Side-chain swaps in a nanobody against a DUF4325 domain-containing protein

The site on this target, a DUF4325 domain-containing protein from Actinomycetes, posed a mixed chemical problem. Its helices, strands and loops presented aromatic rings alongside charged side chains and backbone amides, so a binder had to cover nonpolar surface without leaving polar groups cut off from both water and a partner. All structures and binding outcomes described here were computed, and none was measured in an assay.

The target sequence, possibly a single domain of the protein, was: MGDRHVFEDSQDERGSRRYADAYLDGDGRLVLSIHDLGPVVEDFFGCFEYESFTTFSVEQTTRLRADLGEDLIAAIGERFASQRELAEYAAALVGSGEHWSRAGD

The starting nanobody was: QVQLQESGGGLVQAGGSLRLSCAASGRTRGIIAYGWYRQAPGKEREFVATIDYAGYTVYADSVKGRFTISRDNAKNTVYLQMNSLKPEDTAVYYCAALRRGGRGVNLQDESAYDYWGQGTQVTVSS

Predicted starting complex, target first:
Amino acid sequence: MGDRHVFEDSQDERGSRRYADAYLDGDGRLVLSIHDLGPVVEDFFGCFEYESFTTFSVEQTTRLRADLGEDLIAAIGERFASQRELAEYAAALVGSGEHWSRAGD
Amino acid sequence: QVQLQESGGGLVQAGGSLRLSCAASGRTRGIIAYGWYRQAPGKEREFVATIDYAGYTVYADSVKGRFTISRDNAKNTVYLQMNSLKPEDTAVYYCAALRRGGRGVNLQDESAYDYWGQGTQVTVSS
């Protein structure tokens, strides 16, 4: 696994955690991920973990690299303050990635 | 177990705006995502936008920059703000919802959603 850029790694006063990042997967696709854990997930879903992933295809990722820079993860980290900003920019430029999510065991 | 009711549709001139609402009732705890789809006469139903629990949004290319999806979890309601409307946006707009499950699902795939509203008509005149 190559480099990853962490946009958020936070915990609230009740112990709920959020982790949001961007990385390249083993096939060279840009992945944006969110992991939420703990009481906030339990309150909302009745389970302990929520995950989501947005995966851009190899073609979409290649186009993003051409626009943002050859070291894509570094470029992302320098340019975007939040995963939301990155996601909106990427989708506008190369189209939406596939968005997967789950909550539960 | 989840009922969805759309509102806010109507007739509007090209260039105008409308805001659609979709109120969810029933077993609304655990809704992972809401989606908006639309179906024009003689065409297949097509994806418009989705928003997940974390606030991540996806838009169809044809509406990007003009439409904004949002959700209010306290009210169990999802919204579609539609600006710069074009005659091509004329369709019945459907709200869809997905409750939690043990596996990941692709939120742009129509088959991901278990619950559907009855639809609201949007007509954009030239």

Residues were numbered sequentially along each chain, without an antibody scheme. Every swap was made in the binder, within its recognition loops (CDR1 to CDR3), and each round was compared with the current lead, the best design up to that point.

Round 1 combined I32Y in CDR1 with N106S in CDR3. I32 had rested against target F45, R102 and A103, and N106 against target W100. Relative to the starting design, predicted affinity was lowered, and the start remained the lead. The variant could not be placed reliably on the target, so no contacts were available to explain the loss.

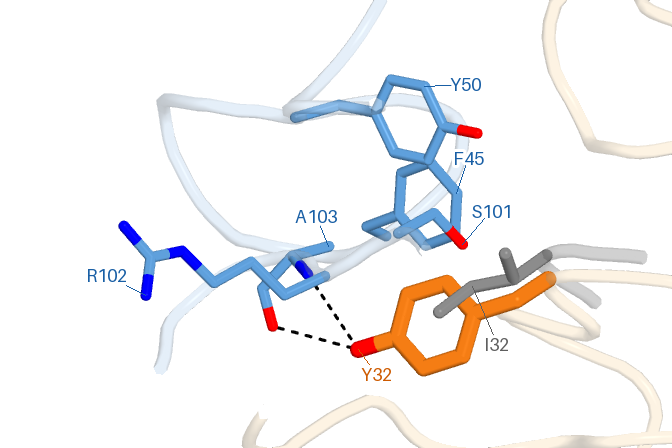
I32Y beside target F45, R102 and A103, with the old side chain gray, the new one orange and target residues blue. Here and below, any dashes link polar atoms that lie close in one sampled model; the text goes by what most predictions agree on, which may be fewer bonds.

Round 2 made G104L in CDR3, where glycine had only grazed target W100, S101 and R102. With the current lead as the baseline, the swap raised predicted affinity and was carried forward. Leucine packed against those residues and target F53, while binder G102 gained a backbone hydrogen bond with target A103 and binder L107 met target S101. The added side chain probably covered nonpolar strand surface that glycine had left open.

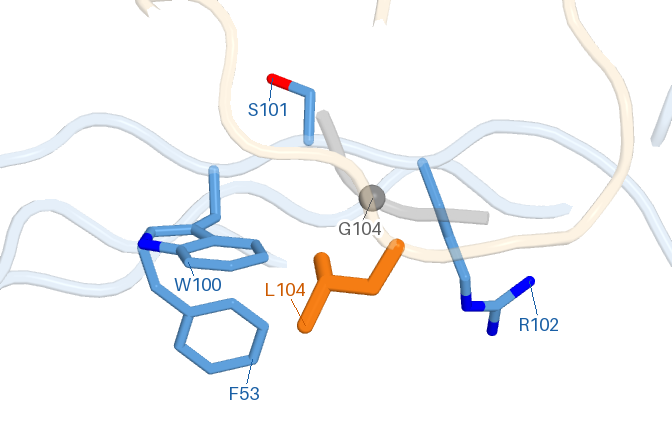
G104L with target F53, W100, S101 and R102.

Round 3 tested R29T in CDR1, replacing an arginine that hydrogen-bonded to the backbone of target E42. Judged against the current lead, it conferred essentially no change in predicted binding and was not kept. Threonine lost the bond and merely brushed target F44, suggesting that the bond had contributed little.

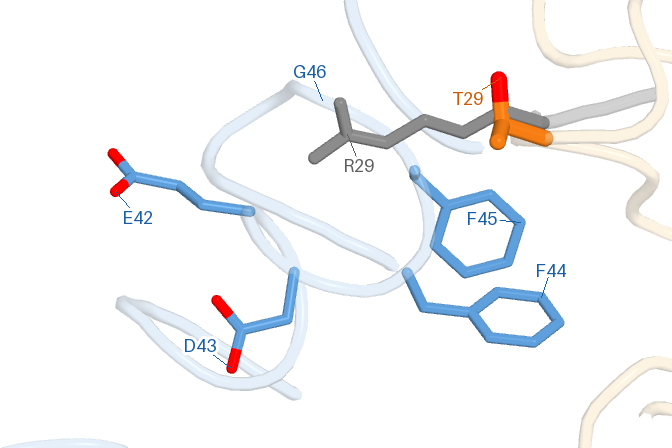
R29T near target E42, D43 and F44.

Round 4 paired I31L and I32V in CDR1. I31 had made glancing contact with target F45 and F44, while I32 lay against target F45, R102 and A103. On this prediction, the pair would make binding weaker. L31 remained peripheral, but V32 retained only target F45, and binder L107 lost its packing on target S101. Valine may have been too short to span this patch, although neither swap was tested alone.

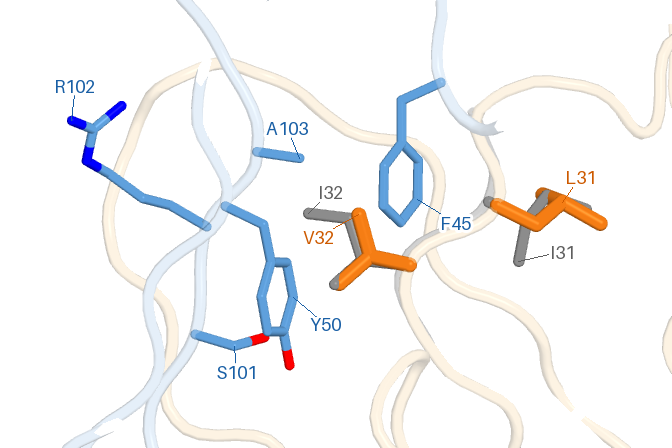
I32V and I31L with target F45, R102 and A103.

Round 5 introduced Q108P in CDR3, where glutamine had hydrogen-bonded to the backbone of target H99. The bottom line was poorer predicted binding. Proline scarcely reached that residue, and the likely cost was the missing bond, perhaps compounded by the constraint its ring places on the backbone.

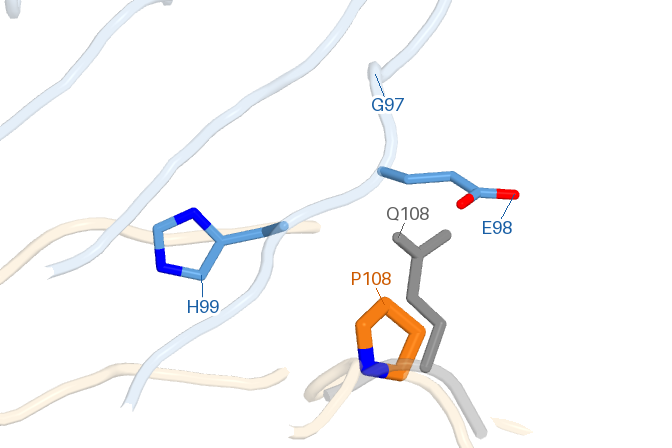
Q108P beside target G97, E98 and H99.

Round 6 joined I32W to L107H in CDR3. I32 had contacted target F45, R102 and A103, while L107 bonded backbone to backbone with target H99 and packed against it and S101. Relative to the current lead, predicted affinity was sharply lowered. Both replacements kept those contacts, and H107 added packing on target W100 and a hydrogen bond to target S101, but binder R100 lost target C47 and A103. The contacts did not explain so large a drop, though crowding by the rings was plausible.

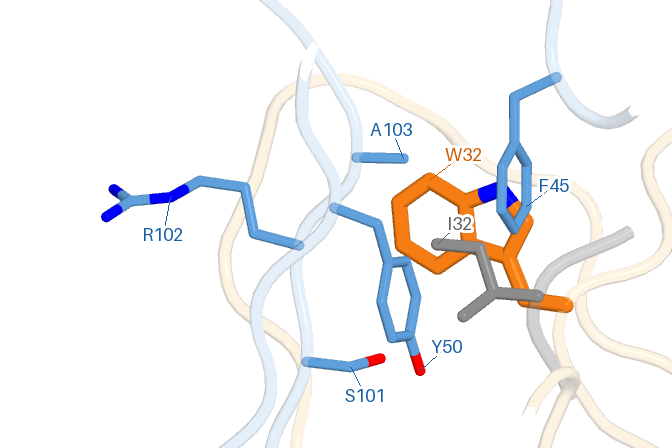
I32W with target F45, Y50, R102 and A103.

Round 7 made G102N and N106D in CDR3. G102 had shared a backbone hydrogen bond with target A103, and N106 had leaned on target W100. Taking the current lead as the baseline, the pair lowered computed affinity. N102 bonded instead to the backbone of target D105, and D106 kept its packing but sat near target E98. Repulsion between these neighboring carboxylates may have disturbed the loop, since binder L107 lost target S101 and binder Q108 lost its bond to target H99.

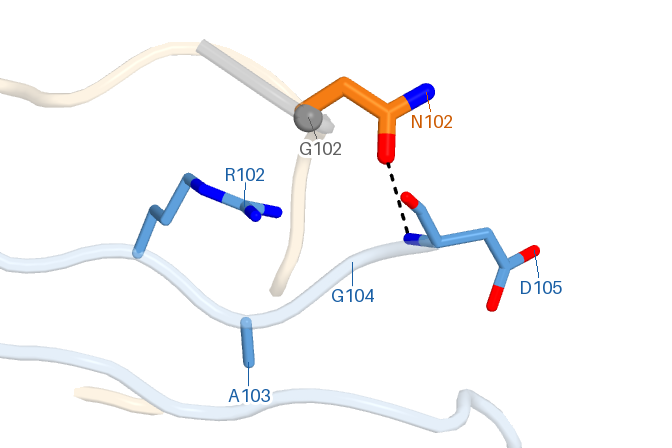
G102N near target R102, A103, G104 and D105.

Round 8 combined L104Q and Q108H. L104 had covered target F53, W100, S101 and R102, and Q108 had bonded to the backbone of target H99. Judged against the current lead, the swaps conferred greatly diminished predicted binding. Q104 retained only target W100, H108 bonded to the backbone of target G97 instead, and binder L107 slipped from target S101. A polar amide probably suited the aromatic patch poorly, though the histidine could have shared the blame.

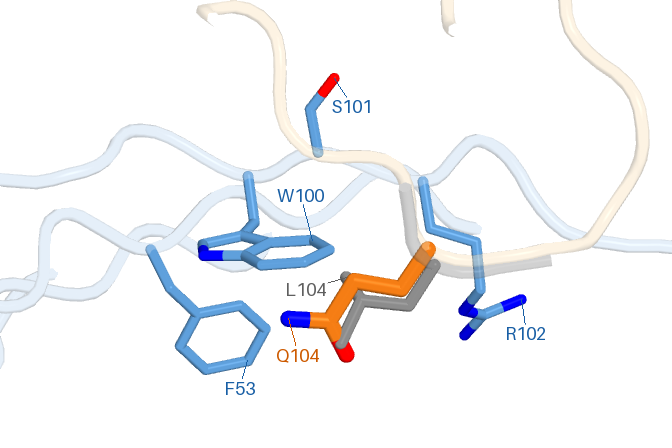
L104Q with target F53, W100, S101 and R102.

Round 9 made A54N and Y56I in CDR2. A54 had lightly touched target R84, and Y56 had packed against target T54 and H99. On this prediction, the pair would make binding stronger, and it became the current lead. N54 hydrogen-bonded to target R18 and D36, I56 stayed against target H99, and binder I32 gained target Y50. An amide can both accept and donate hydrogen bonds, which plausibly suited these oppositely charged partners, but its contribution was not isolated.

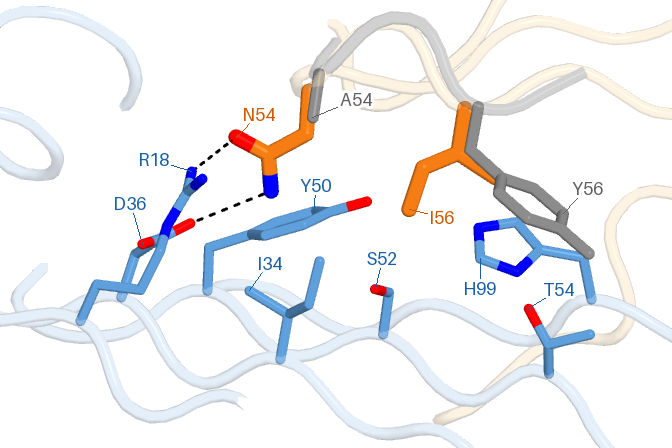
A54N and Y56I with target R18, D36, T54 and H99.

Round 10 paired I56V with G102N. I56 had rested on target H99, and G102 had bonded to the backbone of target A103. On balance, predicted binding was about the same, and the lead stood. V56 kept its contact, N102 again reached the backbone of target D105, and binder I32 traded target Y50 for R102. Both swaps appeared tolerable here, making N106D the likelier liability in round 7.

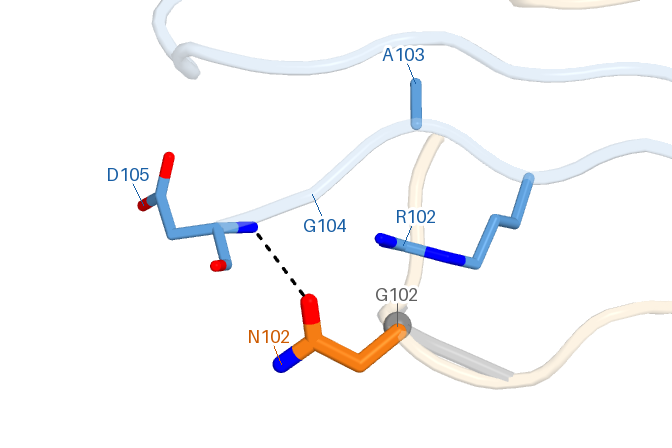
G102N beside target A103, G104 and D105.

Round 11 tested D52N in CDR2 with L104Y. D52 had hydrogen-bonded to target Y50 and H99, and L104 had occupied the patch around target F53 and W100. Relative to the current lead, modelled affinity was lowered. N52 kept those bonds and added target S52, while Y104 bonded to target E51 but left W100 and S101. Binder N54 also lost its bond to target R18, as did binder G101 with target A103. The new polar contacts apparently did not repay these losses.

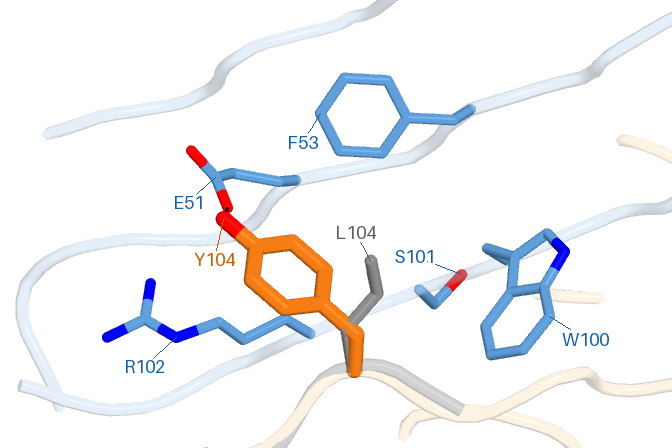
L104Y with target E51, F53, W100 and R102.

Round 12 combined G30I in CDR1 with R100Y in CDR3. G30 had bonded backbone to backbone with target F44. R100 had contacted target F45, C47 and A103 and formed a salt bridge with target D105. With the current lead as the baseline, the pair greatly lowered predicted affinity. I30 made no lasting contact, Y100 kept only target A103, and binder R29 lost its bond to target E42. A branched side chain may have prevented the close approach that glycine allowed, although the two effects were not separated.

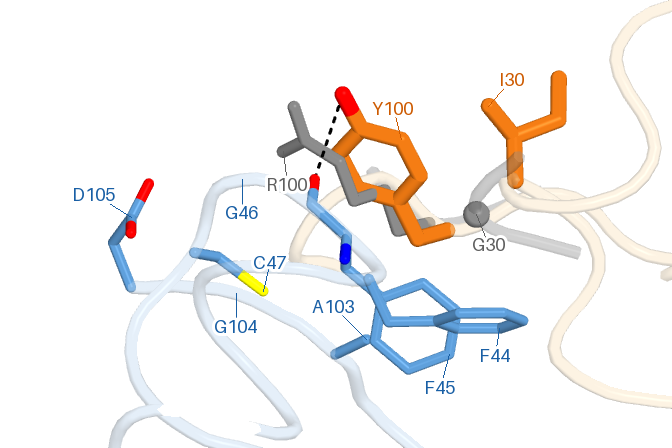
R100Y and G30I with target F44, F45, A103 and D105.

Round 13 made Y53I in CDR2 and R103K in CDR3. Y53 had nestled among target F44, F45 and Y50, whereas R103 only skimmed target S101 and R102. Judged against the current lead, the swaps conferred diminished predicted binding. Both kept their neighbors, but binder I32 and G101 lost contact with target A103, while binder R100 gained bonds to the backbone of target G104 and D105. Isoleucine may have filled the aromatic cluster less well than a flat ring.

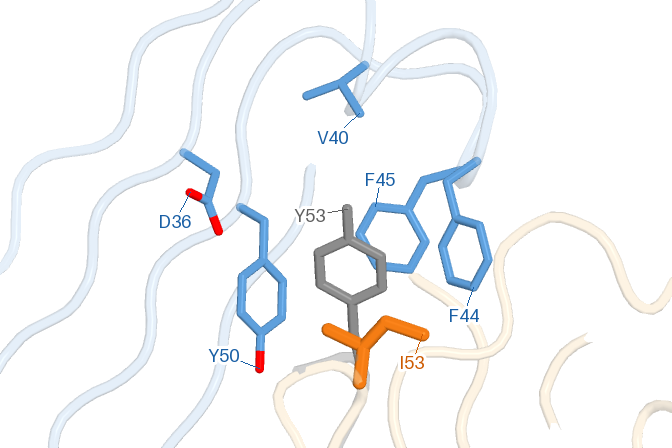
Y53I among target F44, F45 and Y50.

Round 14 paired I56T with Q108Y. Both old residues had engaged target H99, I56 by packing and Q108 by bonding to its backbone. On this prediction, the pair would make binding much weaker. T56 kept its contact, but Y108 only grazed target S96 and G97. Bonds from binder N54 to target D36 and from binder G101 to target A103 also disappeared. Losing the glutamine's bond probably mattered, as in round 5, though threonine's polarity may have added to the cost.

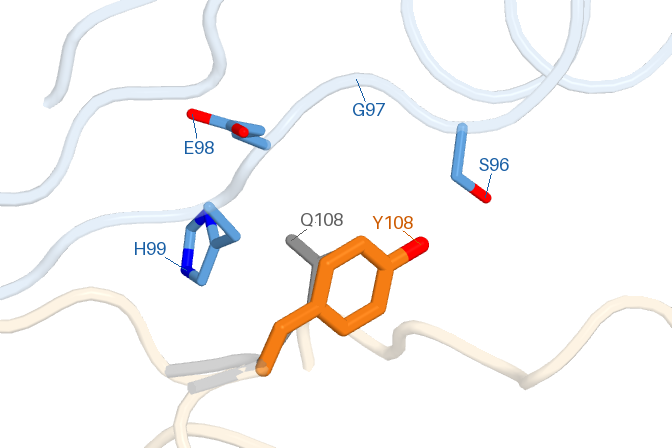
Q108Y near target S96, G97 and H99.

Round 15 combined I56V with L107F. Both old side chains had lain against target H99, and L107 also against target S101. The bottom line was far poorer predicted binding. Those contacts survived, and binder Y59 gained a bond to target S96, but binder G102 lost target A103 and binder L104 lost target R102. Because I56V had seemed tolerable in round 10, the likelier cause was a phenyl ring displacing the neighboring stretch of CDR3.

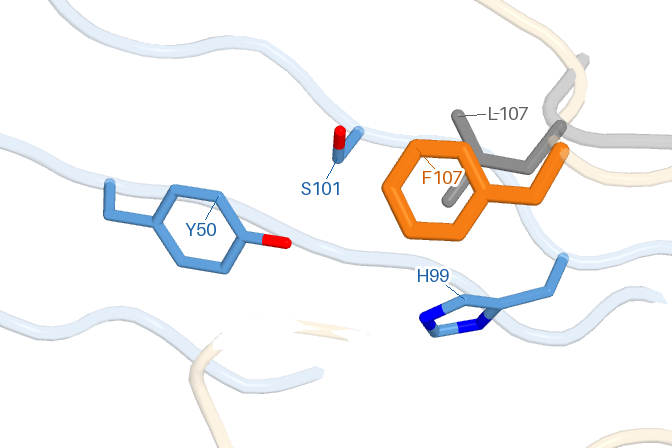
L107F with target Y50, H99 and S101.

Round 16 tested D52I alone, replacing the aspartate that hydrogen-bonded to target Y50 and H99. Relative to the current lead, predicted affinity was steeply lowered. Isoleucine, whose side chain cannot form such bonds, only packed against target Y50. Binder Y53 gained target D36, but binder G30, N54 and I56 lost contacts with target F44, R18 and H99, respectively. The aspartate therefore seemed to help position both CDR1 and CDR2.

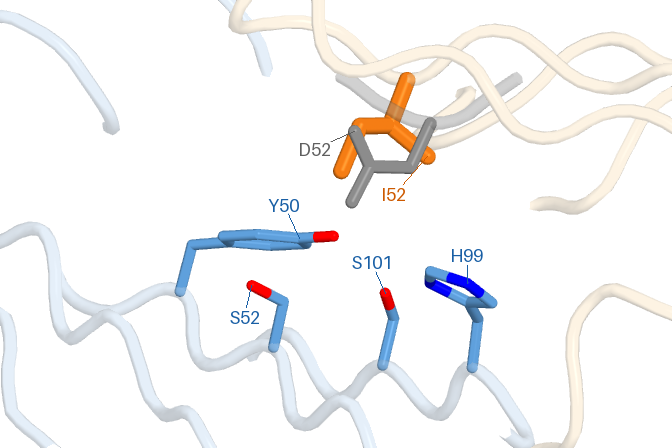
D52I with target Y50, S52 and H99.

Round 17 made R100P and D109R in CDR3. R100 had bonded to the backbone of target F45, packed against it, C47 and A103, and paired with target D105; D109 had no consistent partner. With the current lead as the baseline, the swaps raised predicted affinity, and both were kept. P100 retained only target A103, R109 just reached target E98, and binder I32 lost target Y50. However, binder N106 gained a hydrogen bond to target E98, and binder Q108 to the backbone of target G97. Proline may have steadied the loop, or the charge reversal may have eased its approach to the glutamate.

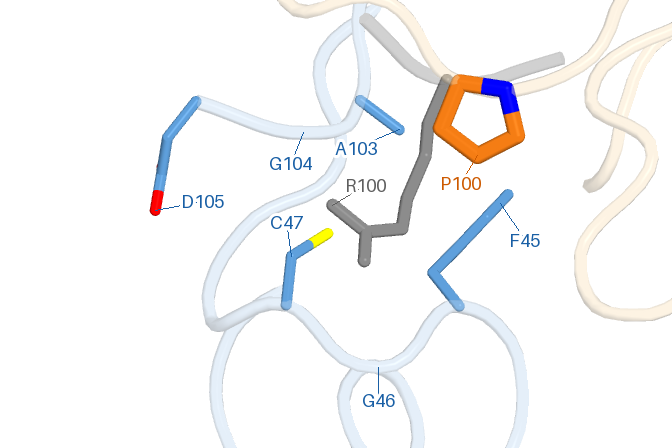
R100P with target F45, C47, A103 and D105.

Round 18 paired R29K with N106H. R29 had bonded to the backbone of target E42 and D43, while N106 bonded to target E98 and rested on target W100. Judged against the current lead, the pair conferred no clear change in predicted binding and was not adopted. K29 lost its bonds, again suggesting an undemanding position, and H106 apparently reproduced the asparagine's bonding and packing.

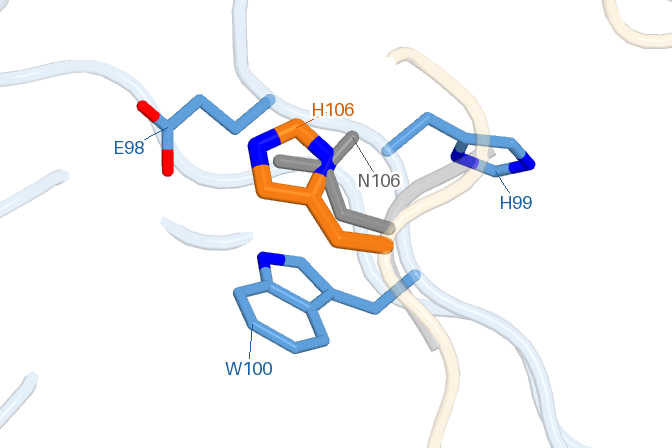
N106H beside target E98, H99 and W100.

Round 19 combined G102N and L107H. G102 and L107 had made backbone bonds with target A103 and H99, respectively, and L107 had packed against target S101. On this prediction, the pair would make binding weaker. N102 bonded to target R102 instead, and H107 added a bond to target S101 and packing on H99 and W100. Binder I32 traded target A103 for Y50, while binder N73 lost target F44 and binder N106 lost its bond to target E98. As before, a ring at binder position 107 may have shifted the interface.

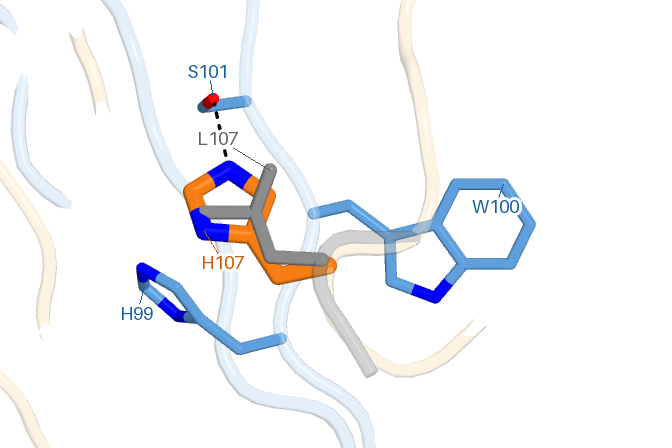
L107H with target H99, W100 and S101.

The best design overall came from round 17. It carried A54N, Y56I, R100P, G104L and D109R, had a confidently modelled interface, and was predicted to bind far better than the start.

Its sequence was: QVQLQESGGGLVQAGGSLRLSCAASGRTRGIIAYGWYRQAPGKEREFVATIDYNGITVYADSVKGRFTISRDNAKNTVYLQMNSLKPEDTAVYYCAALRPGGRLVNLQRESAYDYWGQGTQVTVSS

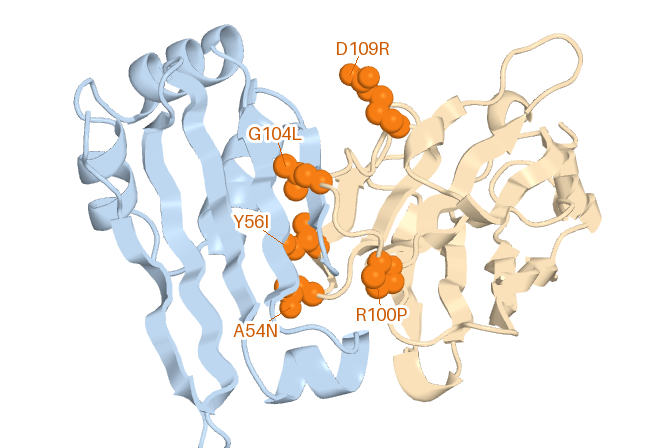
The final complex, with the target pale blue, the binder pale orange and side chains that differ from the start as orange spheres.

The predictions favored a binder whose CDR3 backbone, through G101, G102, V105 and L107, paired with the target from H99 to A103. Along that stretch they preferred leucine at binder position 104 to cover target F53 and W100, leucine at 107, and glutamine at 108 to reach the target backbone. In CDR2 they favored D52 as a polar anchor for target Y50 and H99, and aromatic Y53 against target F44, F45 and Y50. In CDR1 they favored glycine at 30 and a medium-sized aliphatic side chain, isoleucine, at 32. Binder N54 with I56, and P100 with R109, were favored as pairs, while positions 29 and 106 allowed some variation.

The predictions argued against rings at binder positions 32 and 107, bulk at 30, a nonpolar residue at 52, any tested replacement of Q108, and negative charge near target E98. Single swaps supported the preferences at 52, 104 and 108, and the others were inferred from pairs. Added hydrogen bonds did not reliably improve predicted binding when existing packing or backbone pairing was lost along the way.